# Replacements in a nanobody against bacterial alanine–tRNA ligase

Target, alanine–tRNA ligase (possibly a single domain): MLVLVAAIGDKVNVLVASKTKDVHAGNLVKELAPIVDGRGGGKPDMAMAGGSNQAKIQELLEAVAGKL

Starting nanobody, numbered sequentially: QVQLVESGGGVVQPGRSLRLSCAASGSISSIDSTGWYRQAPGKQRELVASITISTDTINYADSVKGRFTISRDNSKNTMYLQMNSLKPEDTAVYYCYAIISPGPTRIIRLYVLYWGQGTQVTVSS

Predicted structure:
Amino acid sequence: MLVLVAAIGDKVNVLVASKTKDVHAGNLVKELAPIVDGRGGGKPDMAMAGGSNQAKIQELLEAVAGKL
Amino acid sequence: QVQLVESGGGVVQPGRSLRLSCAASGSISSIDSTGWYRQAPGKQRELVASITISTDTINYADSVKGRFTISRDNSKNTMYLQMNSLKPEDTAVYYCYAIISPGPTRIIRLYVLYWGQGTQVTVSS
Repeated sequence: MLVLVAAIGDKVNVLVASKTKDVHAGNLVKELAPIVDGRGGGKPDMAMAGGSNQAKIQELLEAVAGKL
Repeated sequence: QVQLVESGGGVVQPGRSLRLSCAASGSISSIDSTGWYRQAPGKQRELVASITISTDTINYADSVKGRFTISRDNSKNTMYLQMNSLKPEDTAVYYCYAIISPGPTRIIRLYVLYWGQGTQVTVSS
């Protein structure tokens, strides 16, 4: 599974890609997006979110580690 | 790619201590944060301890405060979890994780999450 967060200007973009049945990327992104004041979703194997709270990127990534 | 390898787990009696290690290898240009999660059978993973290097901030779960200490050896890219006064409820698979981030001067800042395979800690009489 791949989790990337890109901070560009004042924006935050989250990408989750998963080839495992254990993780639904769309559901994970929906749980994570509010952390960065954002919204997102997608398919079981790939999902994206956009947000604005760059101060919370590490909190978002730590939350991912806890859900795996 | 970065690889994380946990070690130091085992079976110990209540009240004893263990020290877990997490060695990072590969393209370790900058670790921004790192820490430990644990998962007991039938339960969700829970955060145990974390270090955010950029702010020099350390956090612990309430259940381990005063008993566990997280630390780093920057020269070896190795993180440690000292677990003292172990209790049966500390029995779990312990996972380390690391967040690799670009330096502060990059226009596009890309953060990548890595995690290890886990090491078993069993505390029983």

All structures and binding outcomes described here were predicted by computation rather than measured.

## Y97→K and L113→I

The CDR3 replacements Y97→K and L113→I probably left the binder holding the target less tightly than the parent, here the starting design. Binder Y97 had hydrogen-bonded to target E62 and packed against E62 and A65, while binder L113 had rested on target V64 and A65. The variant could not be placed reliably, so neither replacement could be singled out, and both were dropped.

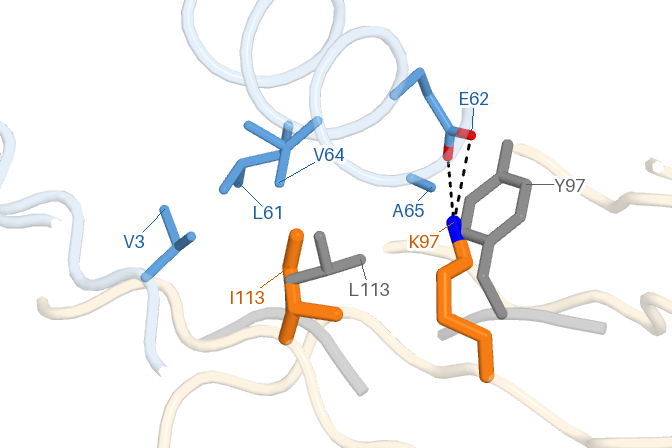
Binder L113→I and Y97→K near target V3, L61, E62, V64 and A65, with old side chains gray, new ones orange and target residues blue. Throughout, dashed lines are the polar contacts of just the one model drawn; the text counts only contacts that most of the models share.

## Y97→L and R109→I

The variant with Y97→L and R109→I was classified as affinity-reducing in the prediction and discarded. In CDR3, binder R109 had paired its backbone with target A7 and hydrogen-bonded to target Q54. No dependable pose emerged. Both new side chains lacked polar groups, so lost hydrogen bonding at either position may have contributed.

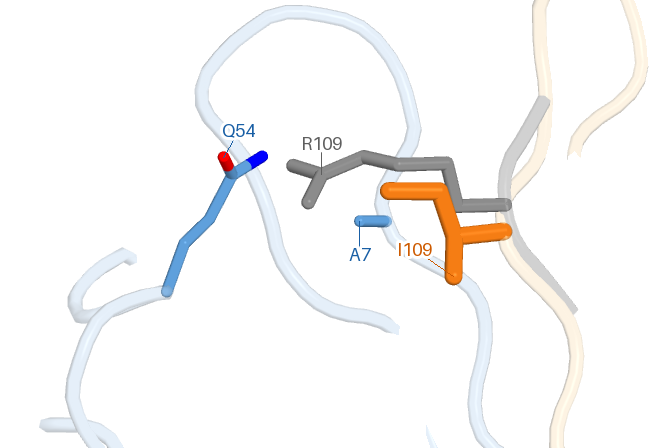
Binder R109→I beside target A7 and Q54.

## D32→N and L113→F

Versus the parent, the variant with D32→N and L113→F was predicted to bind better. In CDR1, D32 had made no persistent contact, and N32 only grazed target Q58 and L61. Binder F113 formed a backbone hydrogen bond with target V3 and packed against V3, V5, L61 and V64. The larger ring plausibly bridged the target's hydrophobic strand and helix, although its effect was not isolated. Both replacements were carried forward.

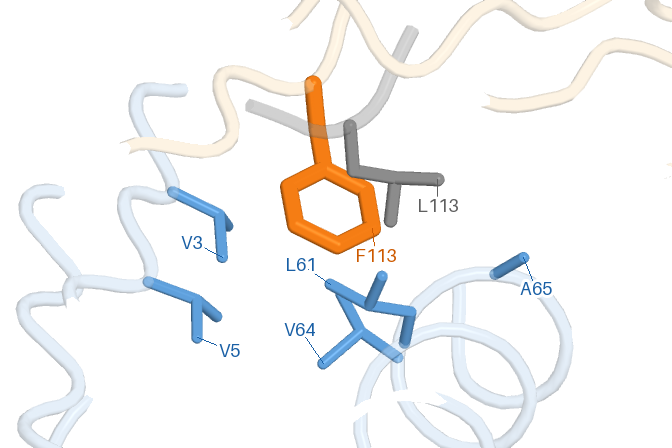
Binder L113→F among target V3, V5, L61, V64 and A65.

## T52→I and F113→M

Once T52→I and F113→M were introduced, the nanobody became a weaker binder in the model. Binder T52, in CDR2, had only brushed target Q58 and E62. Flexible methionine may have fitted less well than the F113 ring, but the pose was uncertain and the replacements could not be separated. Neither was kept.

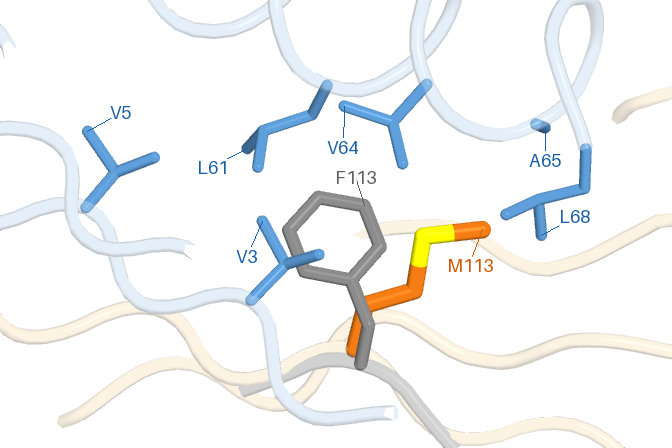
Binder F113→M near target V3, V5, L61, V64, A65 and L68.

## I108→H

For I108→H in CDR3, predicted binding stayed about level. Histidine packed against target I8 as isoleucine had, suggesting that this contact did not require an aliphatic side chain. The parent was retained.

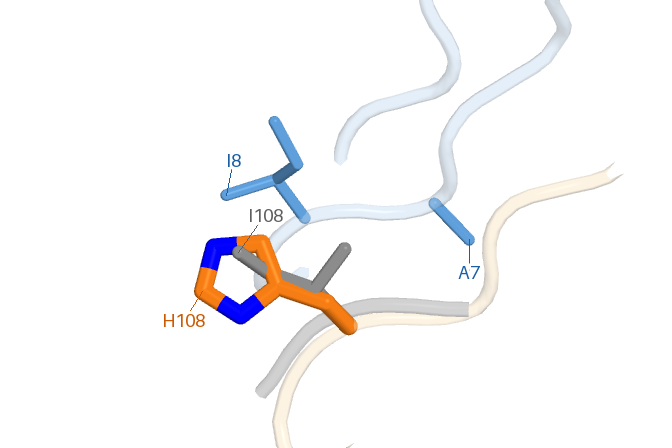
Binder I108→H beside target A7 and I8.

## I99→L and L110→E

With I99→L and L110→E in CDR3, the target was predicted to be engaged far worse than by the parent. Binder I99 had packed against target L61, and binder L110 against target A6. The variant had no reliable pose and was dropped. A carboxylate against a nonpolar strand surface was a plausible liability, though the altered branching at position 99 may also have mattered.

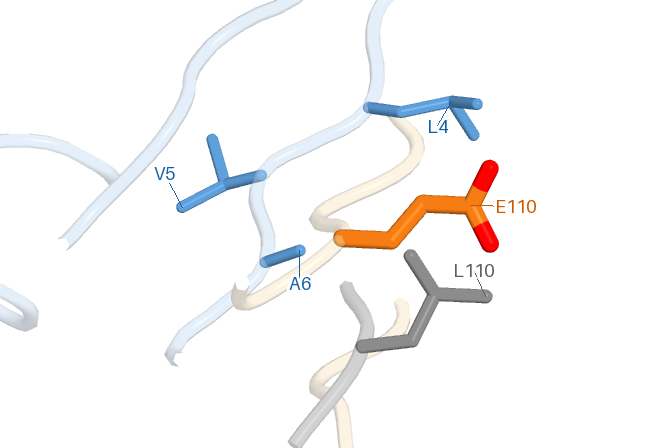
Binder L110→E near target L4, V5 and A6, with the variant overlaid on the earlier design's pose.

## R109→F

R109→F probably left the binder attached less tightly. Arginine had packed against target A7 and shared a backbone hydrogen bond with it, whereas the variant's placement was uncertain. A rigid ring may have suited this strand position less well than a flexible, polar side chain. R109 stayed.

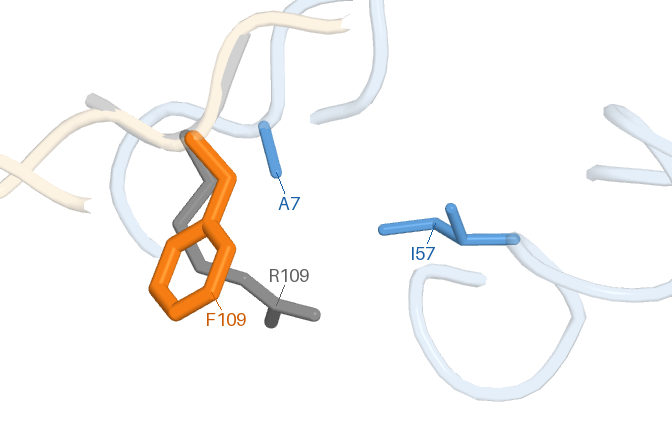
Binder R109→F with target A7 and I57.

## N32→L

N32→L was classified as likely to reduce affinity. Binder N32 had made only glancing contact with target Q58 and L61, and the variant gave no trustworthy pose, so the contacts did not explain the decline. Asparagine was kept.

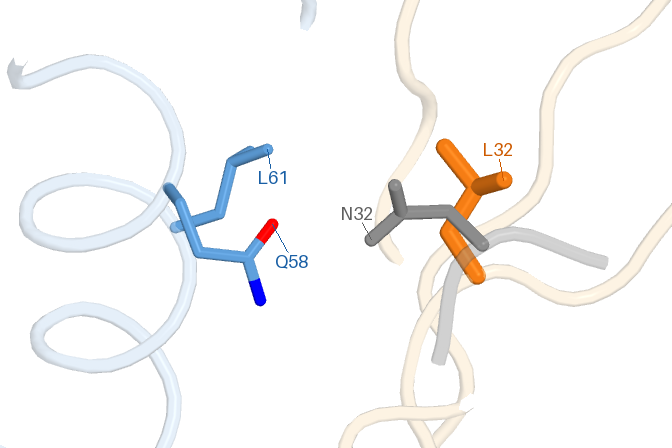
Binder N32→L near target Q58 and L61.

## I108→F

Relative to the parent, I108→F was predicted to bind about equally well. The ring preserved the packing on target I8, while binder L110 lost its contact with target A6. Extra bulk brought no evident benefit and was not adopted.

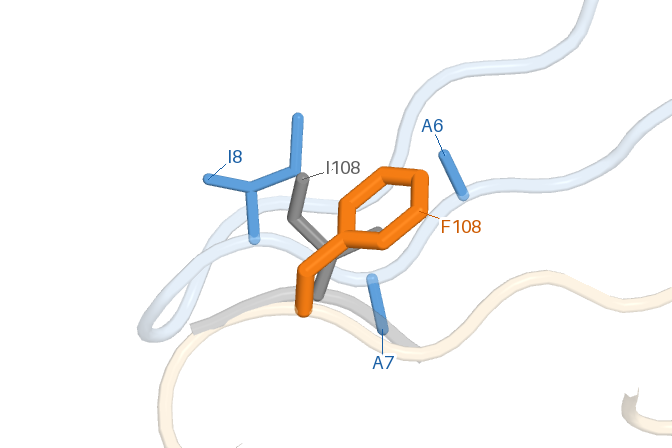
Binder I108→F alongside target A6, A7 and I8.

## Y111→R

Introducing Y111→R in CDR3 produced a weaker binder by prediction. Binder Y111 had paired its backbone with target V5 and packed against V5, I57 and L61. The variant could not be positioned with confidence, but a charged side chain was presumably a poor match for this hydrophobic patch. It was discarded.

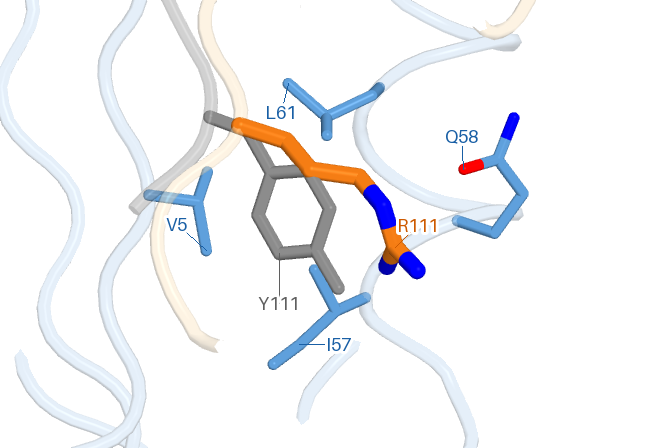
Binder Y111→R among target V5, I57, Q58 and L61.

## I107→L

With I107→L in CDR3, computed binding was essentially unchanged. Both isomers merely skimmed target A7, I8 and G9, so their branching probably mattered little. The parent stood.

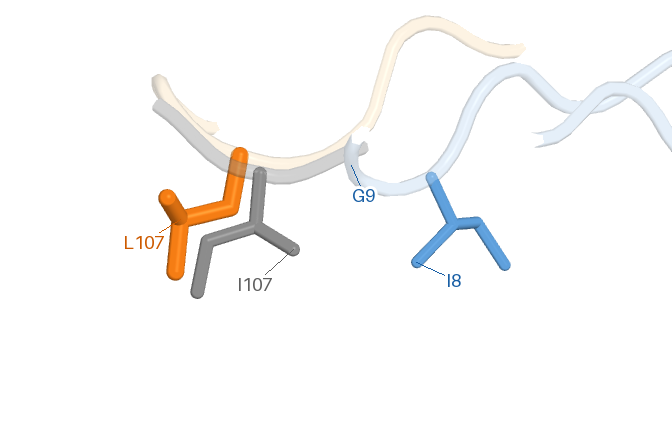
Binder I107→L near target I8 and G9.

## I108→H and Y111→W

With I108→H and Y111→W in place, the target was predicted to be engaged far better than by the parent. Binder H108 made no lasting contact. Binder W111 kept the backbone bond to target V5 and the packing on V5, I57 and L61, and also reached A7. Because I108→H alone had been neutral, the gain probably came from the larger indole covering more of this patch.

Elsewhere, binder N32 and Y37 gained hydrogen bonds to target Q58 and the A65 backbone, respectively. Binder F113 exchanged target V5 and L61 for L68, and binder W115 left target V3. Both replacements were carried forward.

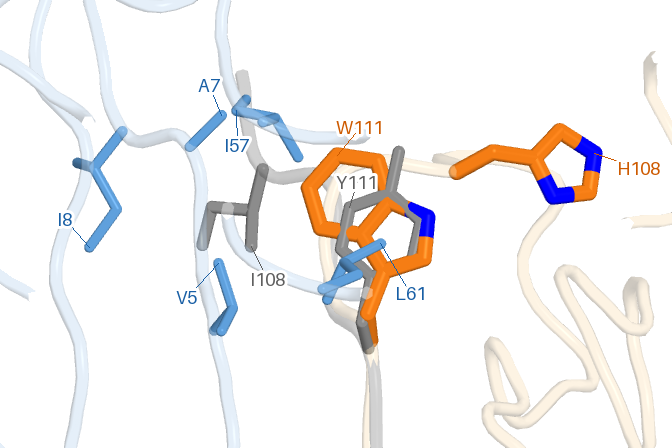
Binder Y111→W and I108→H with target V5, A7, I8, I57 and L61.

## R109→F

Applied to the new parent, R109→F probably left binding far weaker. Phenylalanine preserved the backbone pairing with target A7, but lost arginine's packing on A7 and its additional hydrogen bonds to the target backbone at A7 and G9. This suggested that the arginine side chain itself contributed, and it was retained.

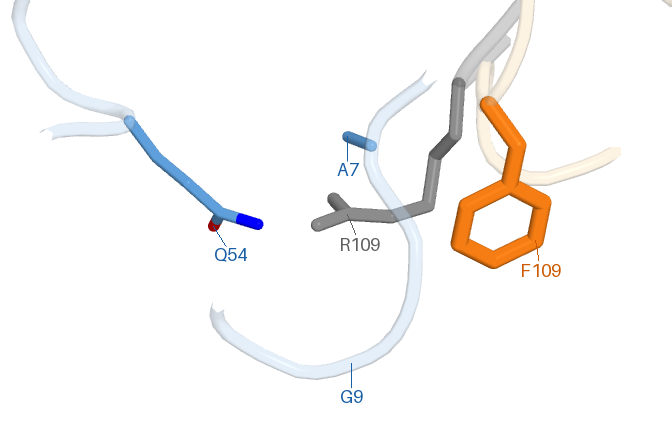
Binder R109→F beside target A7, G9 and Q54.

## T52→I and V112→I

The variant with T52→I and V112→I was classified as strongly affinity-reducing in the prediction. Binder I52 packed against target E62 and, in CDR3, I112 against target L4, where the old residues had made only slight contact. Among other shifts, binder R109 lost its packing on target A7, and binder F113 moved from target L68 to L61. The added bulk may have disturbed neighboring contacts, but the cause was unresolved. Neither replacement was kept.

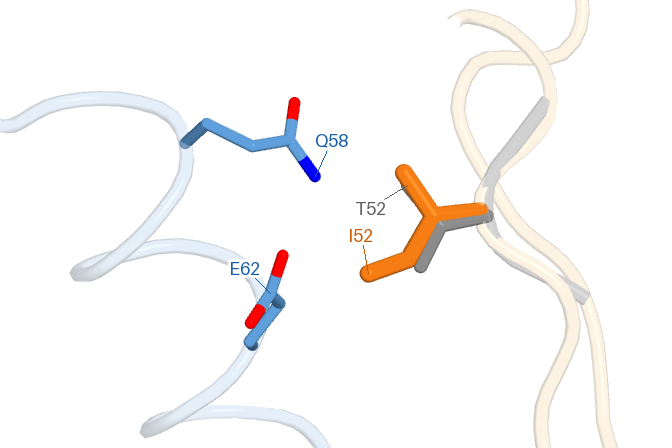
Binder T52→I near target Q58 and E62.

## I99→V and P104→L

Compared with the parent, the CDR3 variant with I99→V and P104→L was expected to bind far worse. The shorter V99 scarcely reached target L61, on which isoleucine had packed, and binder position 104 made no consistent contact with either side chain. Reduced packing or the loss of proline's constraint on the loop could have been responsible. Both were dropped.

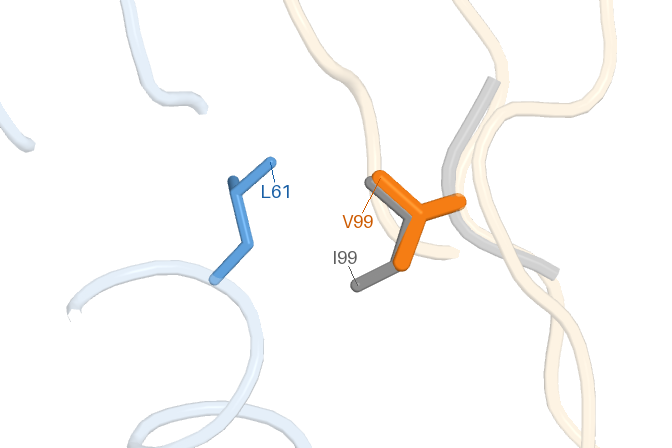
Binder I99→V beside target L61.

## N32→D and W111→Y

Once N32→D and W111→Y restored the starting residues, the nanobody became a much weaker binder in the model, with no convincing pose. The reversions removed the amide that had hydrogen-bonded to target Q58 and the indole that had covered target V5, A7, I57 and L61. Their separate effects were unknown, and the parent was kept.

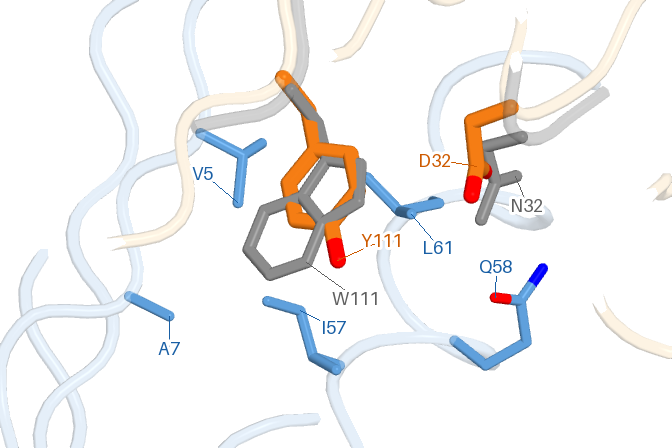
Binder W111→Y and N32→D with target V5, A7, I57, Q58 and L61.

## F113→N

For F113→N, predicted binding went up. Phenylalanine had packed against target V3, V64, A65 and L68. Asparagine kept the backbone pairing with V3, added hydrogen bonds to the target backbone at M1 and V3, and packed against L2 and L68. A small amide apparently served this strand end better than a hydrophobic ring.

Binder Y37 also gained hydrogen bonds to the target backbone at G66 and L68. Binder N32 picked up packing on target L61 as binder I99 lost it, and binder W115 stopped packing on target M1. The replacement was carried forward.

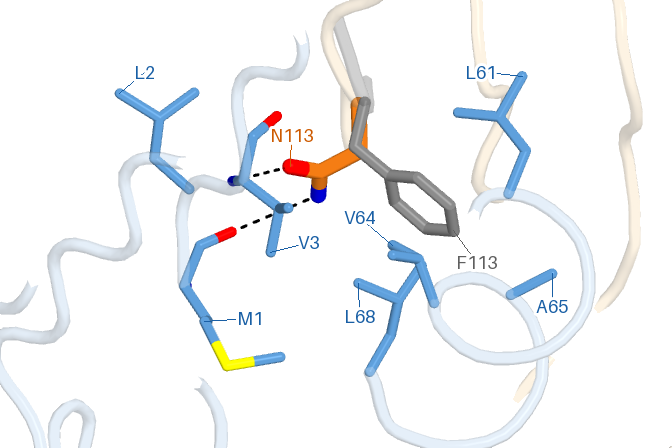
Binder F113→N among target M1, L2, V3, L61, V64, A65 and L68.

## Y97→L and N113→R

With Y97→L and N113→R in place, the target was predicted to be engaged far worse, and the pose shifted. Binder L97 kept tyrosine's contact with target L68 but not A65. Binder R113 formed a salt bridge with target D22 and a backbone bond with M1, but lost the bonds to V3. Binder S33 gained contacts with target A65 and L68, while binder N32 lost target Q58 and L61, and binder Y37 its bond to A65. The salt bridge apparently did not offset the rearrangement, and neither replacement was kept.

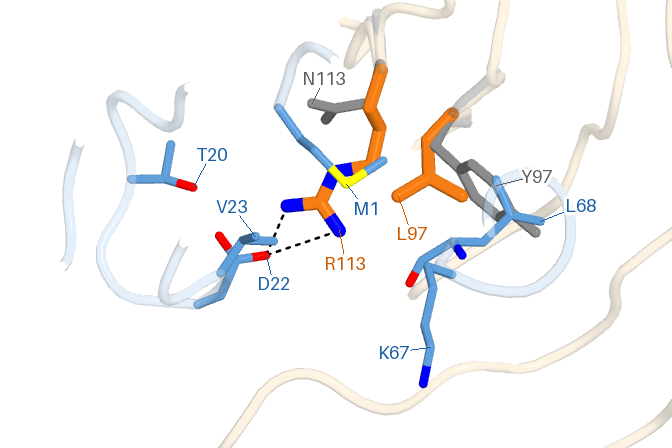
Binder N113→R and Y97→L near target M1, T20, D22, V23, K67 and L68, with the old binder overlaid on the new pose.

## Final design

The best design carried D32→N, I108→H, Y111→W and L113→N. Its interface was modelled with confidence, and it was predicted to bind far better than the starting nanobody.

Final sequence: QVQLVESGGGVVQPGRSLRLSCAASGSISSINSTGWYRQAPGKQRELVASITISTDTINYADSVKGRFTISRDNSKNTMYLQMNSLKPEDTAVYYCYAIISPGPTRIHRLWVNYWGQGTQVTVSS

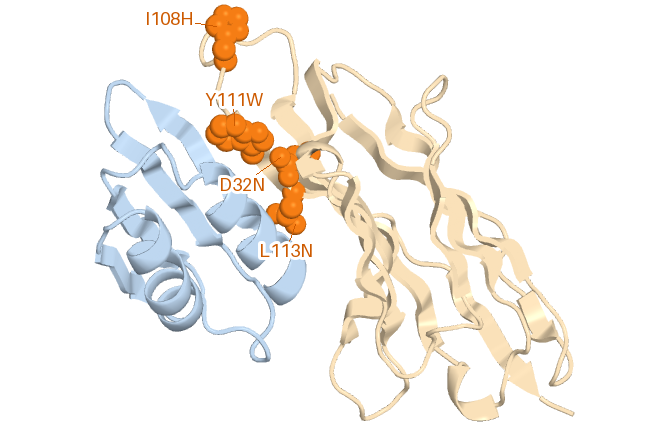
The final complex, with the target pale blue, the binder pale orange and side chains that differed from the start as orange spheres.

## What the predictions favored

The predictions favored a CDR3 whose positions 109, 111 and 113 paired with the target backbone at A7, V5 and V3. Position 109 preferred arginine, which could also hydrogen-bond to target Q54. Position 111 preferred a large aromatic, best tryptophan, over target V5, I57 and L61. Position 113 preferred a small amide able to bond to the backbone of target M1 and V3.

In support, binder L110 and V112 covered target L4, while binder Y97 and I99 lay on the helix around target A65. Binder N32 and S54 hydrogen-bonded to target Q58, and framework Y37, R45 and W115 bonded to the backbone near the target's chain ends. Binder positions 107 and 108 tolerated the replacements tried.

The predictions argued against phenylalanine at binder position 109, arginine at 111 and leucine at 32. Replacing Y97 or I99, or introducing I52, E110, I112 or R113, also accompanied weaker predicted binding, although these changes were only tested in pairs.